Interviewer: The target is an archaeal pyridoxamine 5-phosphate oxidase.

Target sequence: MAKLTPEILEQMKKQKVYSVATASKDGVPNVVPVGMLIPKEDGTVWIIDNYFGKTIANMKENPRAAFYVWNPECKESWQIKGSLKVEDSGADYEAAVAFAHSIKEIFPAKHLVKMTVDEVYYVTPGDHAGKPVE

Starting binder: MDQAALRAVAEALRTTPPNKENAIEILYAIMGVRGEDSKKNGVSAEDENYWNGLFVLAEQLEEGSEYEKLTVERSFALVREVVRKNQ

Structure prediction before any mutation:
């Protein structure tokens, strides 16, 4: 079971927009920019659906996603992959709505997508590029 | 889309000078109109790319960009186009 290390979490505090990749059941890929992607204390990642269309359909029928944590300072960067659970009710969902509205009240926050982190890989060129973070 | 809300955005486009702060406000205004509409009508595949793109423009302005002047101009142009297409 992979984890977001303190180093990864520190870089995630600096990154505002994530390119999140999903795919249909038949494997047709999709990628969109996501601004509300939040690592949680329990090691999951919350993704808030404001304007997803094809992305949320993919997440429901093929609950897998990937994104990068990119370090522009030529330091280590990572690829994160995980499995998803889509929610539109309950306490976690209401907390996600509150978070979205704390940024701007106009955000629709249609779903909370909860990612369990399954795999983390090094991305930056070097001796361990493409290897799993153990 | 809510026609009264679209008219309010159109009035804002006409009456506010294009600067960073006003561009951010105009982007969020049109995203709010679309957000309410999307609760009823959903978001198509074509719309997903367009509306997420507007969000990225707002983020670039908030974060500070070497392309700020062009981003302000593009933001006003895109929101004006959205208003025209949905009236």
């Amino acid at each position: 079971m992979a984890k977001l290390t303190p180093e990864i979490l520190e870089q995630m505090k600096k990154q505002k927009v994530y390119s999140v990749a999903t795919a249909s059941k038949d494997g047709v890929p999709n990628v969109v920019p996501v601004g509300m992607l939040i690592p949680k204390e329990d090691g999951t990642v919350w993704i808030i659906d404001n304007y997803f269309g094809k992305t949320i359909a993919n997440m429901k029928e093929n609950p897998r996603a990937a994104f990068y944590v990119w370090n522009p300072e030529c330091k280590e960067s990572w690829q994160i992959k995980g499995s998803l659970k889509v929610e539109d009710s309950g306490a976690d969902y209401e907390a996600a709505v509150a978070f979205a509205h704390s940024i701007k009240e106009i955000f629709p926050a249609k779903h909370l997508v909860k990612m369990t982190v399954d795999e983390v890989y090094y991305v930056t060129p070097g001796d361990h590029a493409g290897k799993p973070v153990e | 889309m809510d026609q009264a809300a679209l008219r309010a955005v159109a009035e804002a486009l006409r009456t506010t000078p294009p600067n960073k702060e006003n561009a951010i406000e105009i982007l969020y205004a049109i995203m709010g109109v679309r957000g309410e509409d999307s609760k009823k009508n959903g978001v198509s595949a074509e719309d997903e790319n367009y509306w997420n793109g507007l969000f990225v423009l707002a983020e670039q302005l908030e974060e500070g960009s070497e392309y700020e002047k062009l981003t302000v101009e593009r933001s006003f142009a895109l929101v004006r186009e959205v208003v025209r297409k949905n009236q």

Designer: The structures and outcomes here all come from computational prediction, and none is confirmed by experiment.

Interviewer: What happens with E25W/E48A/E59Q, in the binder's second and third helices?

Designer: It ranks worse than the starting design. The replacements remove three negative charges and add a bulky ring, but neither version is placed reliably on the target, so contacts cannot explain the loss.

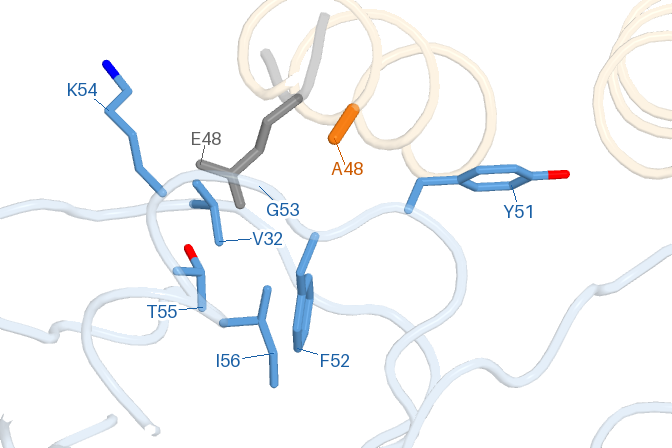
Binder replacement E48A near target Y51, F52, G53, K54 and T55, with the old side chain gray, the new one orange and target residues blue. Each close-up shows one of several predicted models, with close polar atoms joined by dashes; the text follows the consensus of the predictions, so the two can differ.

Interviewer: And G32N, in the second helix?

Designer: Predicted affinity falls. Asparagine adds a polar side chain where glycine has none, but the binding arrangement stays uncertain and the cause is unclear. We keep the starting design.

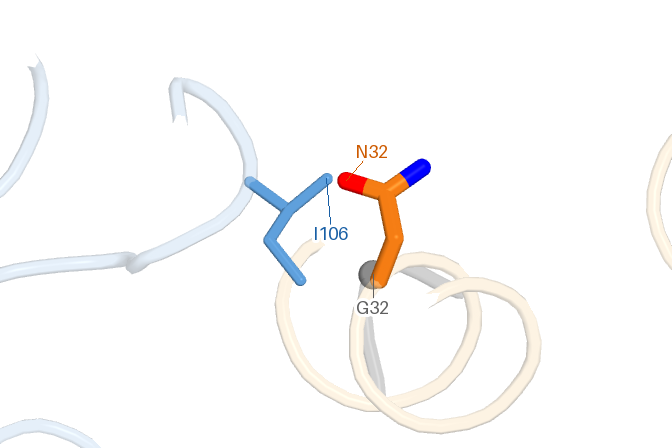
Binder replacement G32N with target I106.

Interviewer: What about F55Y/E59A, in the third helix?

Designer: Predicted binding is essentially unchanged. A defined placement does emerge, with binder Y55 resting against target G35 and binder A59 grazing target K16 and V17. That brings no clear advantage, so neither replacement is kept.

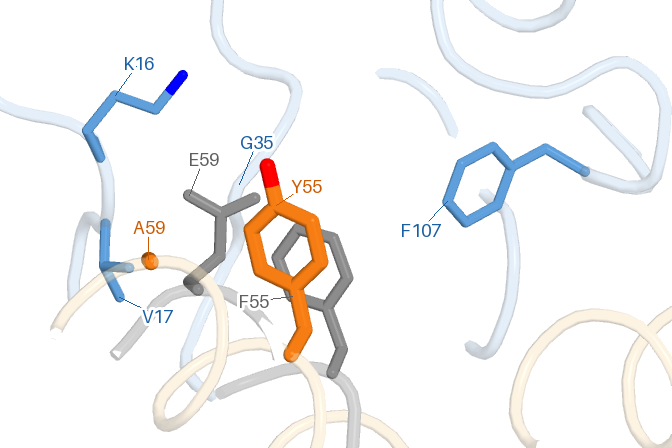
Binder replacements F55Y/E59A with target K16, V17, G35 and F107.

Interviewer: How does E59K fare on its own?

Designer: It comes out ahead in the prediction and becomes the current lead. Where the starting design has no dependable placement, binder K59 now lies against target K16 and G35. Two lysines offer no charge attraction, so I infer that the long hydrocarbon stem helps, covering surface that alanine hardly reaches.

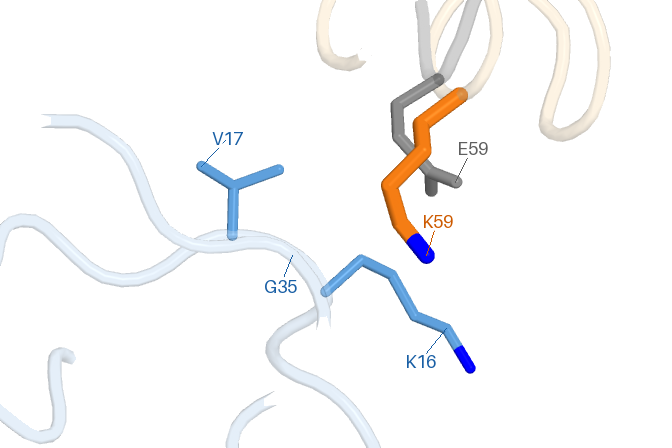
Binder replacement E59K with target K16, V17 and G35.

Interviewer: What does N49D do in that same helix?

Designer: It ranks worse than the current lead. Binder N49 only brushes target V31 and V32, and with aspartate the placement becomes uncertain. A charge beside two valines may be unwelcome in this arrangement, though that is only an inference.

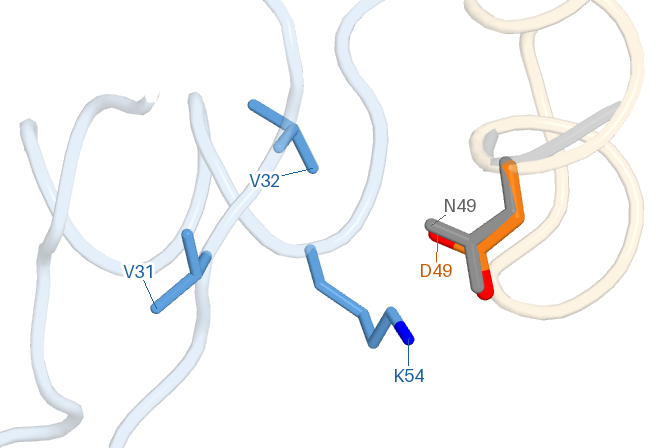
Binder replacement N49D with target V31, V32 and K54.

Interviewer: And K39L/E63D, in the second and third helices?

Designer: Predicted affinity falls sharply. In the current lead, binder K39 leans on target P108 and binder E63 on target K16. With both side chains shortened and one charge gone, the complex is no longer well defined. I cannot separate the two effects.

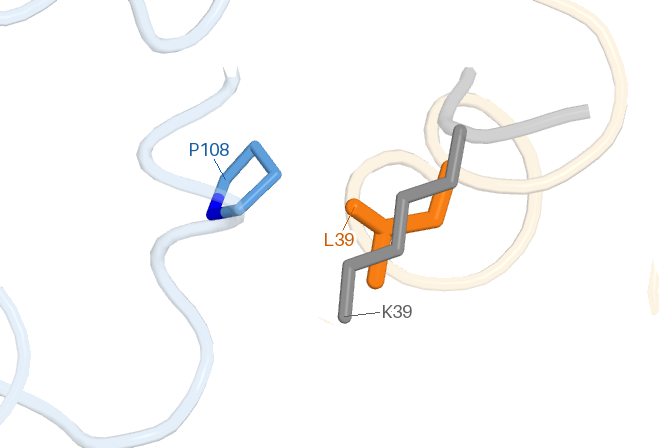
Binder replacement K39L with target P108.

Interviewer: What is the result for Y28F/S44H?

Designer: It comes out behind in the prediction. Binder Y28, in the second helix, sits against target K104 and F107, while binder S44, in the following loop, just reaches target G53. The design loses a hydroxyl at 28 and gains a ring at 44, and either might account for its uncertain placement.

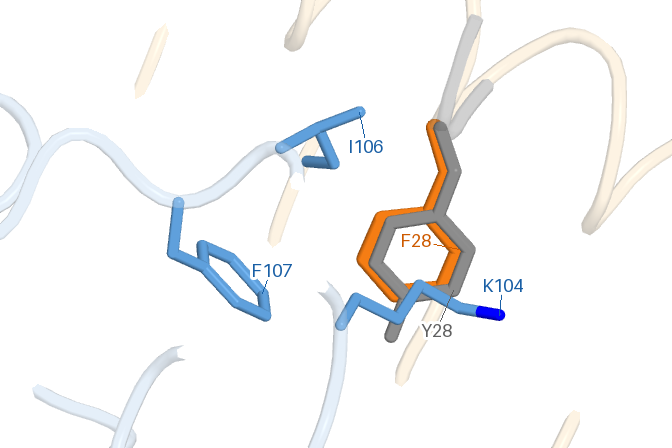
Binder replacement Y28F with target K104, I106 and F107.

Interviewer: What about combining R34M/K39L/N49D?

Designer: Predicted binding is greatly improved, and this becomes the current lead. Binder M34 settles against target Y51, which arginine only skimmed. Binder L39 meets target K110 instead of P108, and binder D49 trades the faint valine contacts for a salt bridge with target K54.

The surroundings shift too. Binder S38 and D47 join in around target Y51 as binder M31 loses its contacts there, including a backbone hydrogen bond. Binder W51 takes over from Y28 at target F107. Better enclosure of the target's tyrosine is a plausible reason, but no single replacement can take the credit. K39L and N49D both appear in earlier losing designs, so context seems to matter.

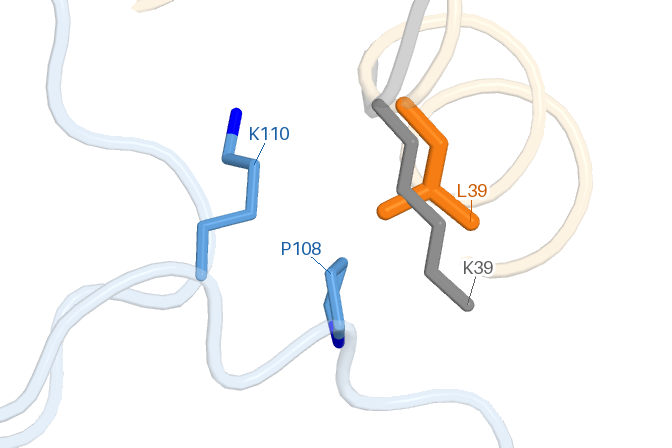
Binder replacement K39L with target P108 and K110.

Interviewer: How does A45F/D47K do, early in the third helix?

Designer: The pair is predicted to be very damaging. Binder A45 touches target K54, and phenylalanine extends that contact to G53. Binder L39 and F55 also pick up target P108 and P33, respectively. However, binder K47 scarcely reaches target Y51, where aspartate fits closely. The weakened tyrosine contact, the reversed charge or the added bulk could each outweigh those gains.

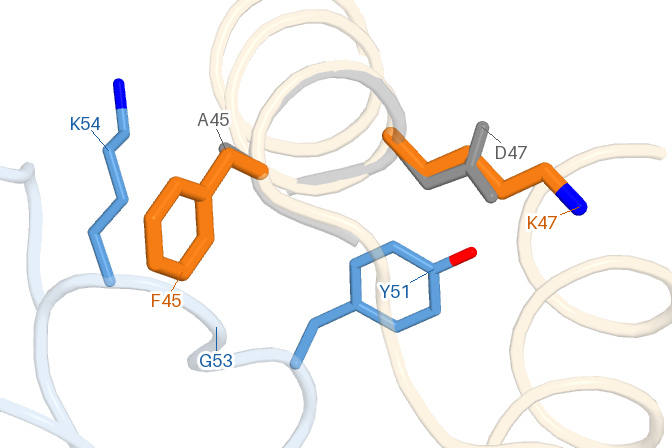
Binder replacements A45F/D47K with target Y51, G53 and K54.

Interviewer: And A45N/D49T/E63L, along the same helix?

Designer: Predicted binding is reduced. Binder N45 keeps alanine's contact with target K54 and adds a hydrogen bond to its backbone, while binder L63 stays against target K16. Binder T49, though, loses aspartate's salt bridge to K54 and finds no lasting partner. Removing two acids near target lysines may cost more than the new bond supplies.

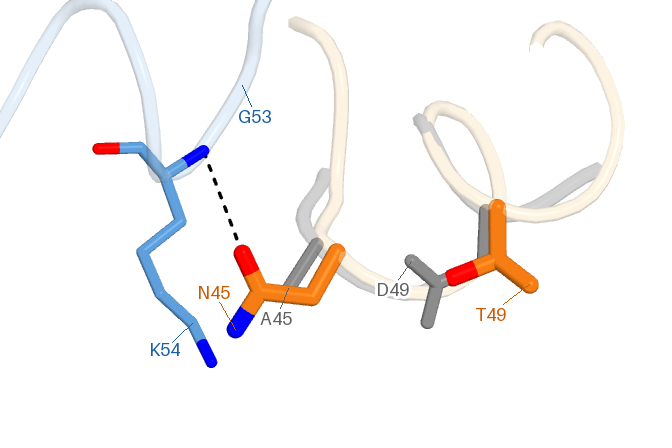
Binder replacements A45N/D49T with target G53 and K54.

Interviewer: What comes of N19T/E36K?

Designer: Predicted affinity rises, and both replacements carry forward in the current lead. Binder position 19 is in a loop and 36 is in the second helix, and neither touches the target consistently before or after. Contacts do not explain this gain, which might be an indirect effect of shape or charge.

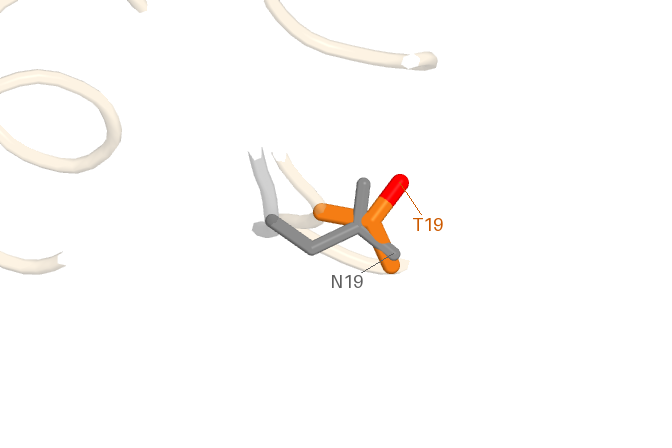
Binder replacement N19T, with no target residue close enough to show.

Interviewer: And T16S/I26L/K85R?

Designer: It ranks about level, so the current lead stays. These are conservative replacements in a binder loop, the second helix and the fourth helix. Old and new side chains alike make no regular contact with the target.

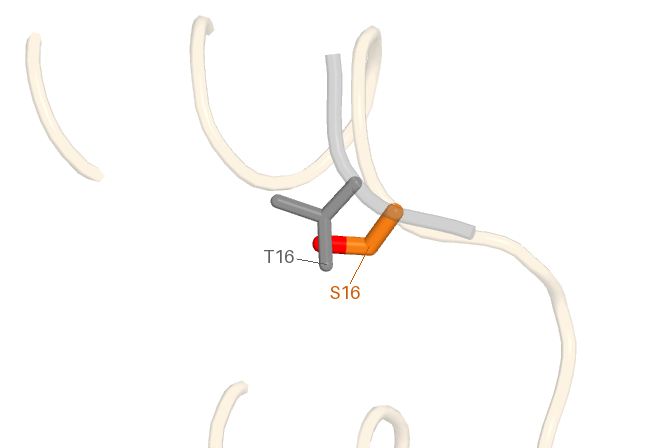
Binder replacement T16S, with no target residue within drawing range.

Interviewer: What happens with S38D/E63I?

Designer: It comes out far behind in the prediction. Binder S38 touches target Y51 and hydrogen-bonds to target K110. Aspartate makes a salt bridge with K110 but gives up the tyrosine. Binder I63, like the glutamate, stays against target K16.

Elsewhere, binder M34 loses target Y51, and binder V43 loses both Y51 and F52. New contacts join binder Y28, M31 and E48 to target F107, Y51 and N30, respectively. I suspect the disturbed fit around Y51 outweighs these additions, though either replacement could be responsible.

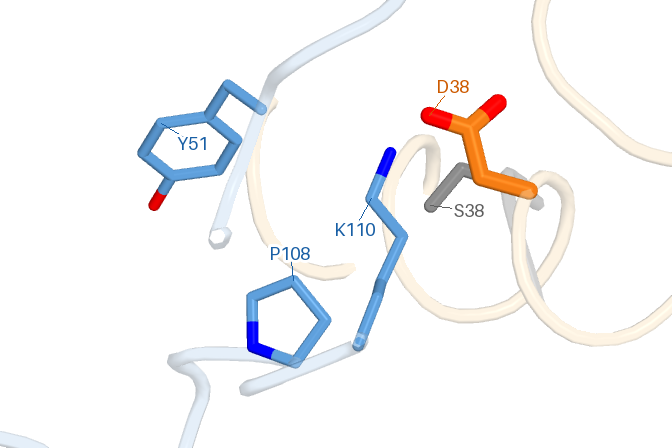
Binder replacement S38D with target Y51, P108 and K110.

Interviewer: How about A4E/S44T?

Designer: The pair is predicted to be tolerated, without a gain, and is not kept. It adds an acid to the binder's first helix and a methyl group to the loop before the third. Neither position holds a persistent target contact in either design.

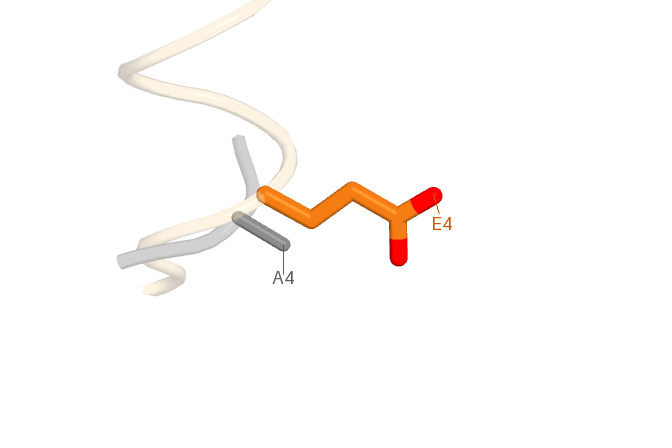
Binder replacement A4E, with no target residue near enough to appear.

Interviewer: And E63D/T71L/K85R?

Designer: Predicted binding is about unchanged, and the current lead stands. Binder D63 forms a salt bridge with target K16, where glutamate simply lies alongside it, and binder L39 gains target P108. Binder positions 71 and 85, in the fourth helix, stay out of contact. Here a new salt bridge comes with no net benefit.

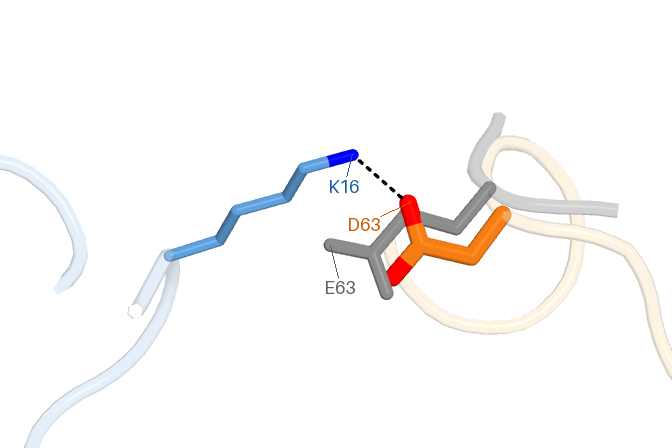
Binder replacement E63D with target K16.

Interviewer: What does S38T/L39H/E48L do?

Designer: It ranks far worse. In the current lead, binder S38 contacts target Y51 and K110, and binder L39 also rests on K110. Binder E48 lies over target F52 and G53, hydrogen-bonding to T55 and to the backbone of G53 and K54. After the replacements, the binder has no reliable placement. Leucine's side chain cannot make those bonds, which makes E48L a likely contributor, but it is not isolated.

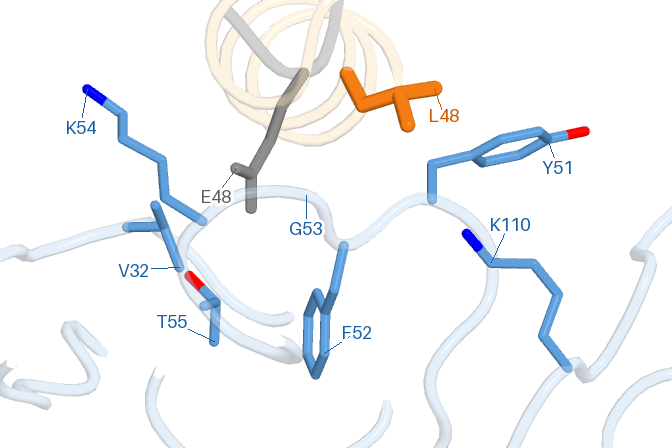
Binder replacement E48L with target V32, Y51, F52, G53, K54, T55 and K110.

Interviewer: Which design is best overall?

Designer: The one carrying N19T/R34M/E36K/K39L/N49D/E59K. It ranks far better than the start, and its interface is predicted with confidence.

Final binder: MDQAALRAVAEALRTTPPTKENAIEILYAIMGVMGKDSLKNGVSAEDEDYWNGLFVLAKQLEEGSEYEKLTVERSFALVREVVRKNQ

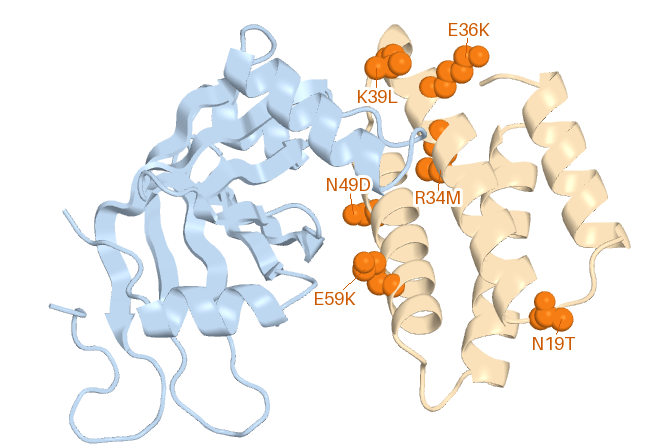
The final complex, with the target pale blue, the binder pale orange and side chains that differ from the start as orange spheres.

Interviewer: So what does this target want from a binder?

Designer: The predictions favor a close fit around target Y51, supplied by binder M34, S38, V43, D47 and W51. That means nonpolar side chains at 34 and 43, a small hydroxyl at 38 that also bonds to target K110, a short acid at 47 and an aromatic ring at 51 that also meets target F107. They favor glutamate at binder 48, hydrogen-bonding along target G53 to T55.

Around that center, binder L39 and Y28 meet target K110 and K104, binder N52 and V56 cover target P33, and binder F55 covers target G35. Lysine is favored at binder 59, finally resting on target V17, with an acid at 63 beside target K16. Binder D49 is retained, although its salt bridge is not evident in the final model. Most of these preferences rest on contacts or combined replacements, as only E59K shows a gain by itself.

The predictions argue against loosening the fit around target Y51, stripping the hydrogen-bonding group from binder 48, or combining bulk at 45 with a positive charge at 47. They also discourage giving up an established fit for one extra salt bridge or hydrogen bond.